Designing a nanobody against a Trichomonas vaginalis phytocystatin-like inhibitor

The target is the clan IH, family I25 phytocystatin-like peptidase inhibitor from Trichomonas vaginalis.

Target sequence: MSCCGGRCGCGGVKPANVDDEHVIQAFKDAVALANQKNGTNLEFVELITATQQVVSGFIFEGVVKTNDGDYKAKIWCKPGNTEKELQSFEKY

Starting nanobody, numbered sequentially along the chain: QVQLVESGGGLVRTGGSLRLSCAASGSIFHSGGLKWYRQAPGLQREWIATIRSRRKNEYASSVEGRFTGSRENEETVYLYLNNLEPEDTAVYYCEVLSSWDLRDYWGQGTQVTVSS

Computed backbone of the complex, before any changes:
């Protein structure tokens, strides 16, 4: 499917619904995984915006509000509802 | 590419009302909402409101109770300014963190002038 007019994300990336509970949960899990990796205790407050890409599963990338600032996170939700893999987590 | 355009500013007397709008190309309001800021002459830009589609709006204490935001559709957000005071004189800006590329976009601003 070809992109036209800038309304669709080129390369299969498009807006994610930040009010969808599965999308929200992915970013809650991203914060938890970042805490585990970095030894932090950030608390998820709100998903501000996100993109999604269909791969084997979904890749979500978005900006998350926490109790200690905003972060840009990228997380891969593997198929079969098996596991999630944090790909990046950076202060925004 | 996302573009934001504010409109609705103008000259109004103390106690008056205005409706500002922020129109965005590319249907970017699907997700994270929109923020309103203002900048009075000689001052730093001040956050005043965050307007969301499915969550409670947030307002700075300086405007709460007087300003009300609403999302009209996927491309347009309004900010209703009521009971305006001379201190509300500023250039008003909208800002969006785009859900297409995760970049911040700002409009060029709309002037609000409140006369005594």
């Amino acid at each position: 499917m070809s992109c036209c007019g800038g309304r669709c994300g080129c390369g299969g990336v498009k807006p994610a619904n930040v009010d969808d509970e599965h999308v929200i949960q992915a970013f809650k899990d991203a914060v938890a995984l970042a805490n585990q990796k970095n030894g932090t205790n950030l608390e998820f407050v709100e998903l501000i915006t996100a993109t999604q890409q269909v791969v084997s599963g979904f890749i979500f990338e978005g900006v998350v509000k926490t109790n200690d600032g905003d972060y840009k996170a990228k997380i891969w939700c593997k198929p079969g509802n098996t596991e999630k893999e944090l790909q990046s987590f950076e202060k925004y | 590419q996302v573009q934001l355009v504010e409109s609705g500013g103008g000259l109004v007397r103390t106690g008056g009302s205005l409706r500002l709008s922020c129109a965005a190309s590319g249907s970017i309001f699907h997700s994270g909402g929109l923020k309103w800021y203002r900048q009075a002459p000689g001052l730093q830009r001040e956050w005043i409101a965050t307007i969301r589609s499915r969550r409670k709006n947030e307002y700075a204490s300086s405007v709460e109770g007087r300003f009300t935001g609403s999302r009209e559709n996927e491309e347009t957000v309004y900010l209703y300014l009521n009971n305006l005071e001379p201190e509300d004189t500023a250039v008003y800006y909208c800002e969006v963190l785009s859900s297409w590329d995760l970049r911040d976009y700002w409009g060029q601003g709309t002037q609000v002038t409140v006369s005594s």

All structures and outcomes here are predictions from a structural model, and none has been verified by experiment.

For the mutant with L97P, W100F and R103T in the binder's CDR3, we'd expect binding to be much weaker than the starting design's. Originally, L97 packs against target T49, V63 and Y92, W100 rests on target K14 and P15, and R103 has no steady partner. The mutant has no reliable docked position. Proline removes a backbone NH and may distort the base of the loop, while phenylalanine offers less surface than tryptophan, but we cannot separate these effects.

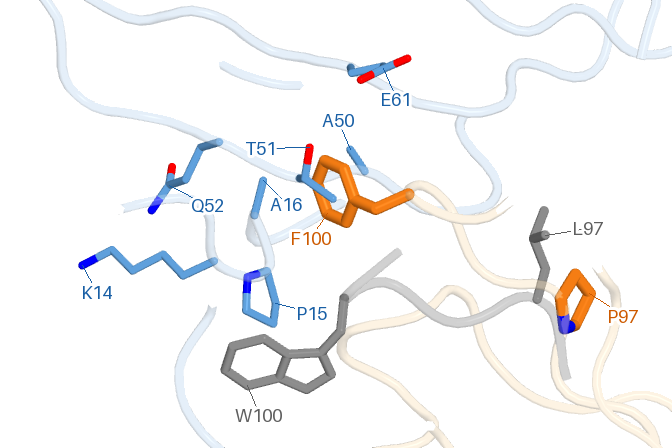
W100F and L97P overlaid on the earlier pose near target K14, P15 and T51, with old side chains gray, new ones orange and target residues blue. Dashes in these pictures mark polar contacts in a single prediction; the text follows the consensus of the predictions, so the two can differ.

For binding to the target, G32L with L102P is predicted to be highly detrimental. G32, in CDR1, forms a backbone-to-backbone hydrogen bond with target I48. L102, in CDR3, lies across target T49, A50, T51, E61 and G62, and its backbone bonds to target Y92. The model cannot place the mutant with confidence. Both substitutions alter residues that bond through the backbone, so added bulk at 32 or proline's rigidity at 102 could be responsible.

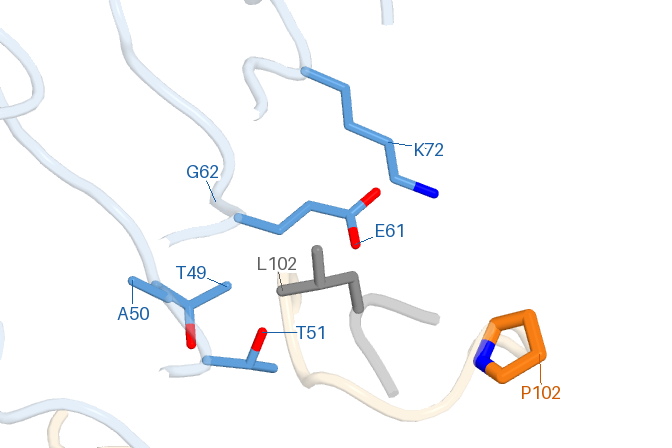
L102P overlaid on the earlier pose beside target T49, T51 and E61.

With I28S, W100F and D104T present, the binder's hold on the target is expected to loosen. I28 in CDR1 has no steady contact and D104 in CDR3 only grazes target Y92, leaving W100, on target K14 and P15, as the substantial contact changed. No dependable pose emerges. The smaller ring is a reasonable suspect, though the other substitutions could affect loop shape.

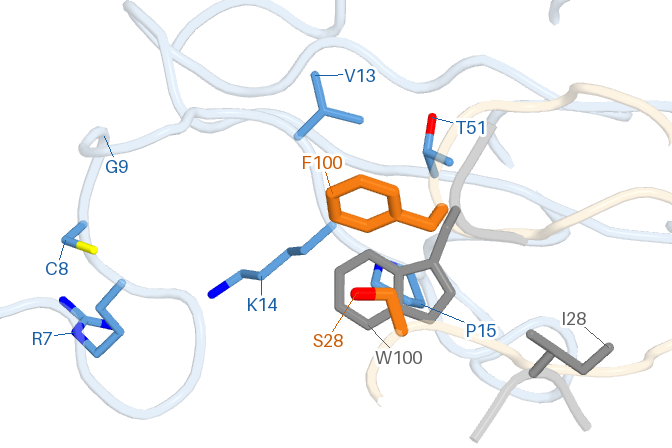
W100F and I28S, shown with target R7, K14 and P15.

For the S31N and S98N mutant, we'd expect weaker binding than for the starting design. S31 in CDR1 brushes target A16, V18 and I48 through A50, and S98 in CDR3 brushes target T49. The mutant's placement is uncertain. Asparagine may crowd a site where serine fits, but such light contacts explain little.

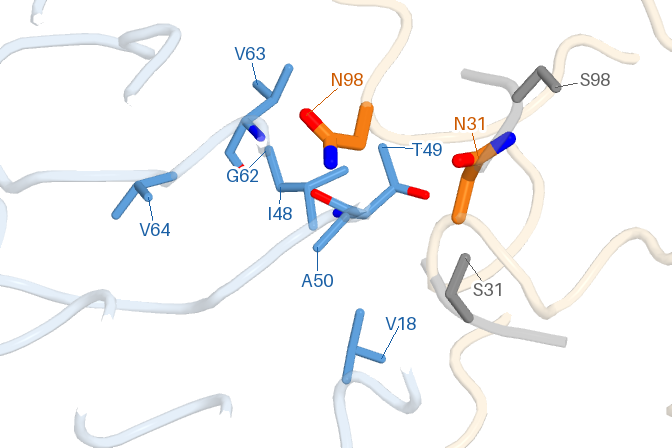
S31N and S98N overlaid on the earlier pose near target V18, I48 and T49.

The combination of G32S, G33P and L97D is predicted to be very harmful to binding. G32 supplies the backbone bond to target I48, its neighbor G33 has no steady contact, and L97 covers target T49, V63 and Y92. No convincing complex is found. Aspartate puts a charge against a largely nonpolar patch, where shedding water is costly, and replacing both glycines restricts CDR1. Either could account for the loss.

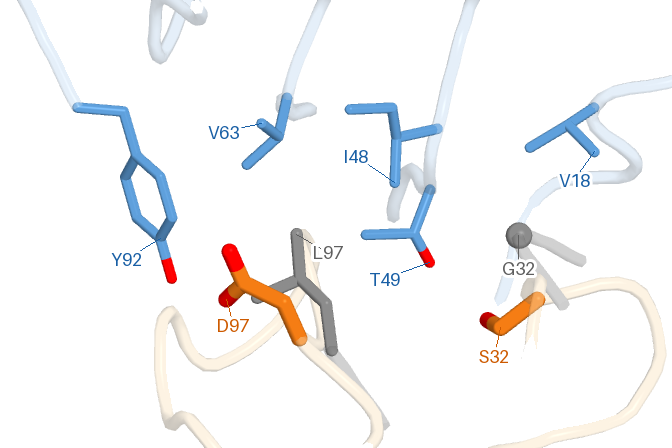
L97D and G32S overlaid on the earlier pose near target I48, T49, V63 and Y92.

Provided L97I is present, the binder's hold is predicted to tighten. Isoleucine packs against the same target residues as leucine, T49, V63 and Y92. Elsewhere, binder R52 stops packing against target E46 but keeps its salt bridge. The contacts do not explain the gain. Isoleucine branches nearer the backbone and favors extended strands, so it may steady the base of CDR3 while keeping the patch covered. This mutant becomes the best design so far, and L97I is carried forward.

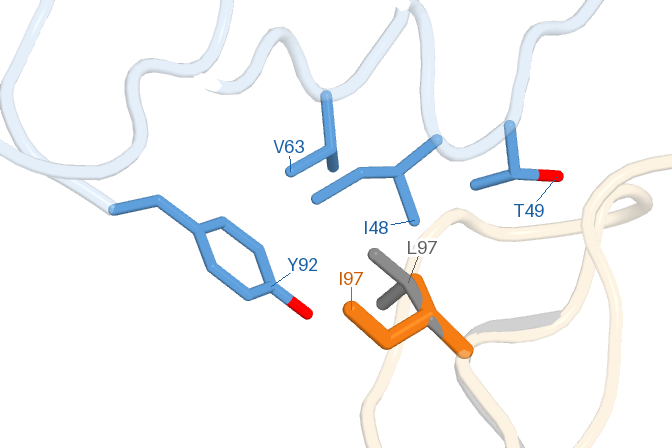
L97I beside target I48, T49, V63 and Y92.

For the S31Q and S99H mutant, we'd expect binding to be much weaker than that of the best design so far. S31 only skims target V18, whereas S99 in CDR3 sits against target P15. The model settles on no clear pose. A histidine ring may not fit the space serine occupies, though this pair does not isolate it.

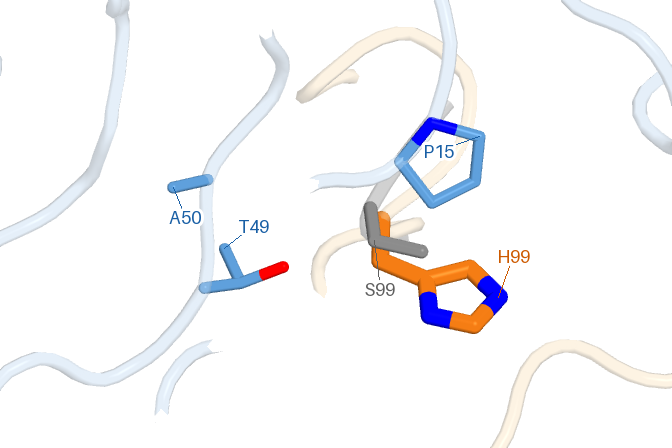
S99H beside target P15, T49 and A50.

Together, S98P, L102I and D104G are predicted to be strongly detrimental. S98 and D104 lightly touch target T49 and Y92, respectively. L102 spans target T49 through T51, E61, G62 and K72, with its backbone bonded to target Y92. The mutant cannot be docked reliably. Proline restricts the backbone, glycine frees it and isoleucine moves a branch point, so CDR3 may no longer present the same shape.

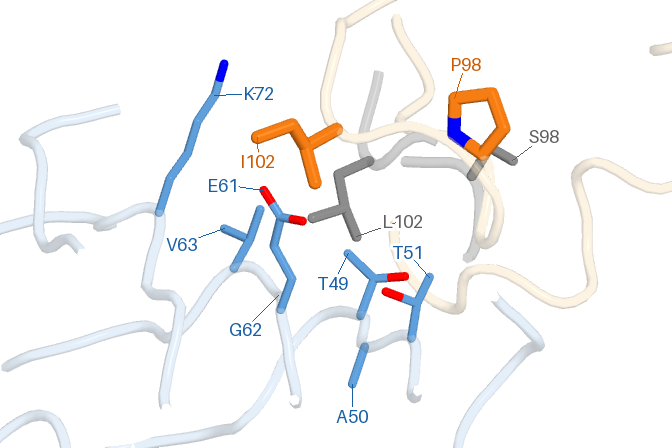
L102I and S98P, shown with target T49, E61, V63 and K72.

With H30Y and R54T, the binder's modelled hold stays about the same. In CDR1, H30 grazes target I48 and T49, while Y30 packs against target P15. In CDR2, R54 packs against target D19, while T54 hydrogen-bonds to it. A short hydroxyl side chain can evidently engage this aspartate too, but the exchanges bring no net predicted gain, and neither is kept from this mutant.

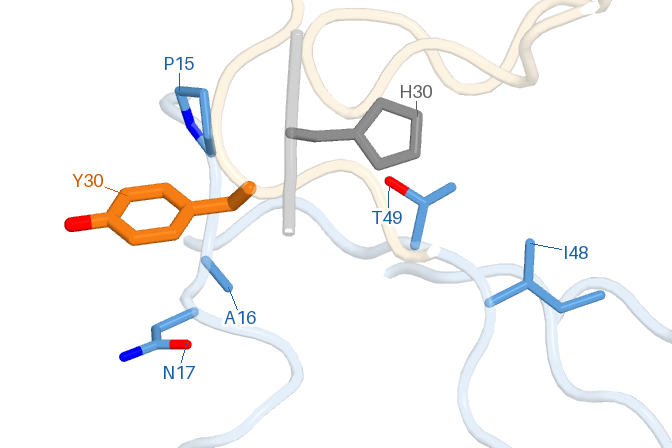
H30Y, shown with target P15, I48 and T49.

For the R52G, R55Y and S99L mutant, we'd expect far weaker binding than for the best design so far. In CDR2, R52 forms a salt bridge with target E46, and R55 forms one with target D19 while packing against E46. S99 lies against target P15. No trustworthy pose remains. Removing both positive charges from an acidic surface is a plausible cause, and leucine may also be too large at 99.

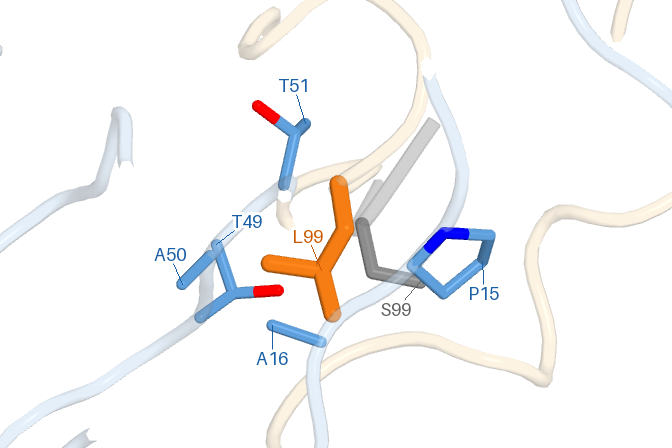
S99L overlaid on the earlier pose beside target P15, T49 and A50.

For binding, the set S31T, R55M and W100I is predicted to be severely detrimental. S31 has only a glancing contact with target V18, but R55 pairs with target D19, and W100 covers target R7, K14 and P15. The mutant's position is unresolved. Methionine keeps much of arginine's length without its charge, and isoleucine lacks tryptophan's broad face. Either loss could matter.

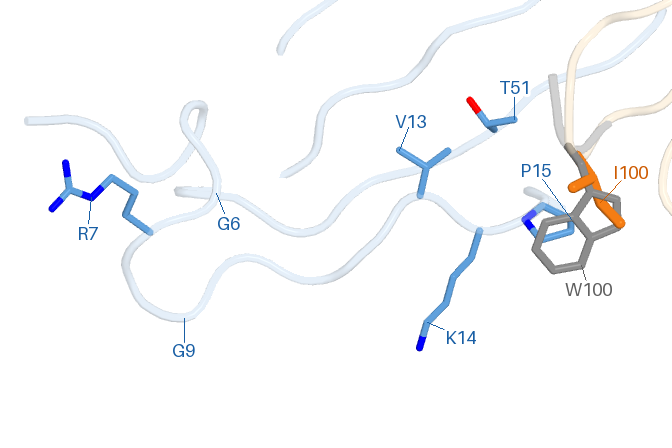
W100I beside target R7, K14 and P15.

Provided G33L and L102F are present, the binder's hold is expected to tighten. G33 has no steady contact, but L33 packs against target V18, E46 and I48 and forms a backbone-to-backbone hydrogen bond with I48. F102 keeps leucine's packing on target T49, E61, G62 and K72 and the backbone bond to Y92, while giving up A50 and T51.

The pose also shifts. Binder S31 now packs against target P15, and binder K35 gains a salt bridge with target E46, although it approaches the like-charged target K65. Binder S99 leaves target P15, and binder W100 leaves target K14. Covering the nonpolar V18 and I48 with leucine is an attractive explanation, but the credit belongs to the pair. Both substitutions join L97I in the best design so far.

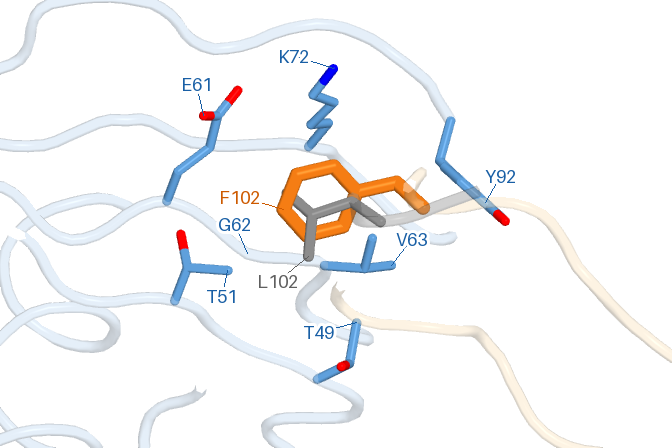
L102F beside target T49, E61, G62, K72 and Y92.

For the R103W mutant, we'd expect binding to be much weaker than that of the best design so far. R103 makes only passing contact with target Y92, yet replacing it alone leaves no credible pose. That contact does not explain so large an effect. Tryptophan may disturb CDR3 next to F102, or the lost charge may matter.

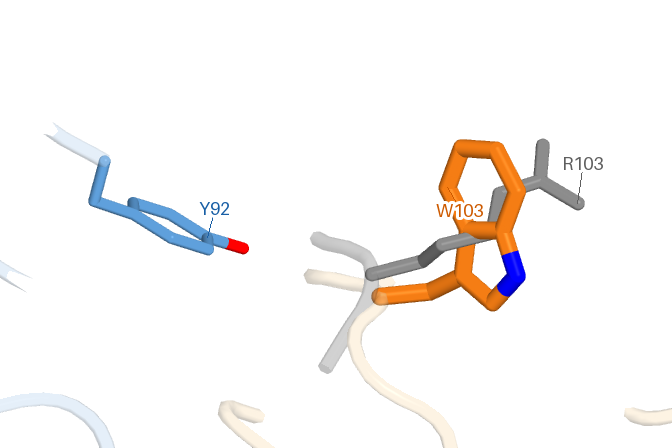
R103W overlaid on the earlier pose near target Y92.

For binding to the target, S31Q, S53T and R54T together are predicted to be beneficial. Q31 packs against target P15, as serine does. In CDR2, T53 retains serine's hydrogen bond to target N17, and adds packing and hydrogen bonds with target D19, including through its backbone. T54 keeps a backbone bond to target D19 but loses arginine's packing on N17 and D19 and its salt bridge with target D20. Binder R52 now packs against target D19, and binder R55 gains backbone-mediated bonds to it.

CDR2 appears to gather around this aspartate, which may outweigh the lost salt bridge, though no substitution is isolated. S31Q and R54T each appeared earlier without a gain, so their companions and the shifted pose may matter. All three are carried into the best design so far.

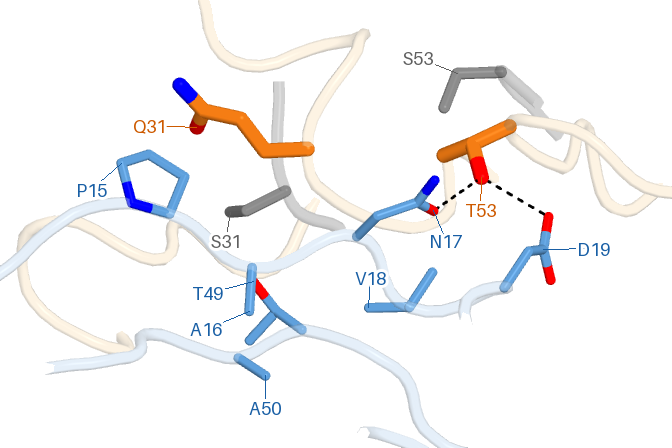
S31Q and S53T, shown with target P15, N17, V18 and D19.

With H30Y and G32N present, the predicted hold loosens. Neither histidine nor tyrosine at 30 has a steady contact in this pose. G32 lightly touches target V18, I48 and T49, whereas N32 hydrogen-bonds to T49. Meanwhile, binder L33 loses its backbone bond to target I48, which may be the costlier change. Neither substitution is kept.

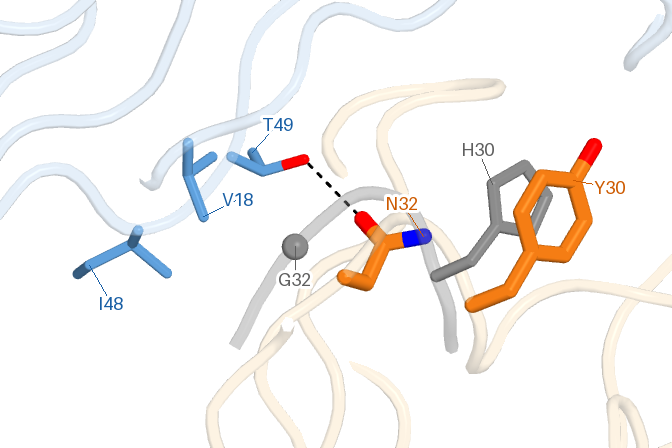
G32N and H30Y, shown with target V18, I48 and T49.

For G32N alone, we'd also expect weaker binding than for the best design so far. Again N32 gains a hydrogen bond to target T49 while binder L33 loses its backbone bond to target I48, so H30Y is not needed for the decline. Glycine's small size and flexibility probably let the adjacent backbone meet the target strand. A new hydrogen bond can cost a more useful one next door.

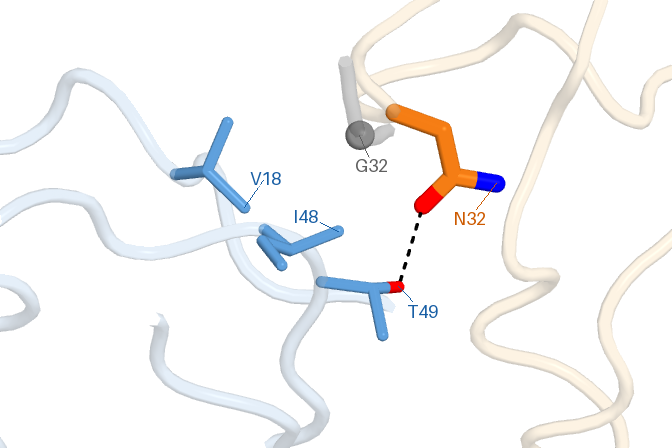
G32N beside target V18, I48 and T49.

The best design overall carries S31Q, G33L, S53T, R54T, L97I and L102F. It is predicted to bind much better than the starting nanobody, and its interface is modelled with confidence.

Final sequence: QVQLVESGGGLVRTGGSLRLSCAASGSIFHQGLLKWYRQAPGLQREWIATIRTTRKNEYASSVEGRFTGSRENEETVYLYLNNLEPEDTAVYYCEVISSWDFRDYWGQGTQVTVSS

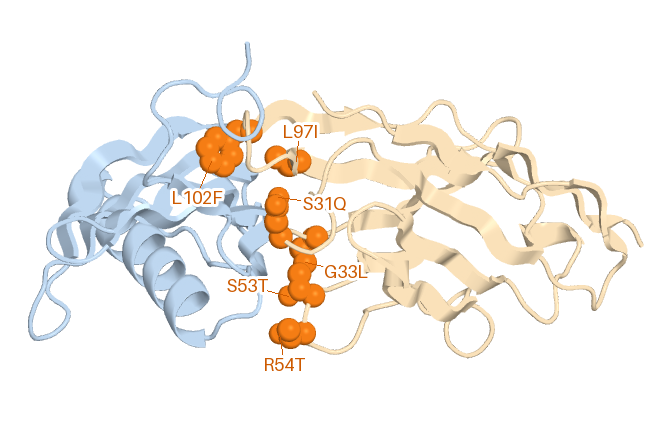
The final complex, with the target pale blue, the binder pale orange and side chains that differ from the start as orange spheres.

The predictions favor a binder that covers the target's exposed strands with nonpolar side chains while bonding to them through its backbone. Leucine at binder 33 covers target V18 and I48, isoleucine at 97 covers target I48, T49, V63 and Y92, and phenylalanine at 102 lies over target T49, E61, G62 and K72. Backbone bonds run from binder 33 to target I48, from 97 and 99 to target T49, and from 102 and 104 to target Y92. Binder Q31 and the broad ring of W100 meet target P15, with W100 also reaching target R7.

On the acidic side, the predictions favor hydrogen-bond donors and positive charge: binder R52, T53, T54 and R55 around target D19, and binder K35 opposite target E46. Like charges remain close between binder K35 and target K65, and between binder E58 and target E46.

The clearest things to avoid are G32N and R103W, each predicted to weaken binding on its own. Combined substitutions give less certain warnings against proline in these loops, a charge at 97, larger side chains at 98 or 99, a smaller one at 100, and loss of the arginines at 52 and 55.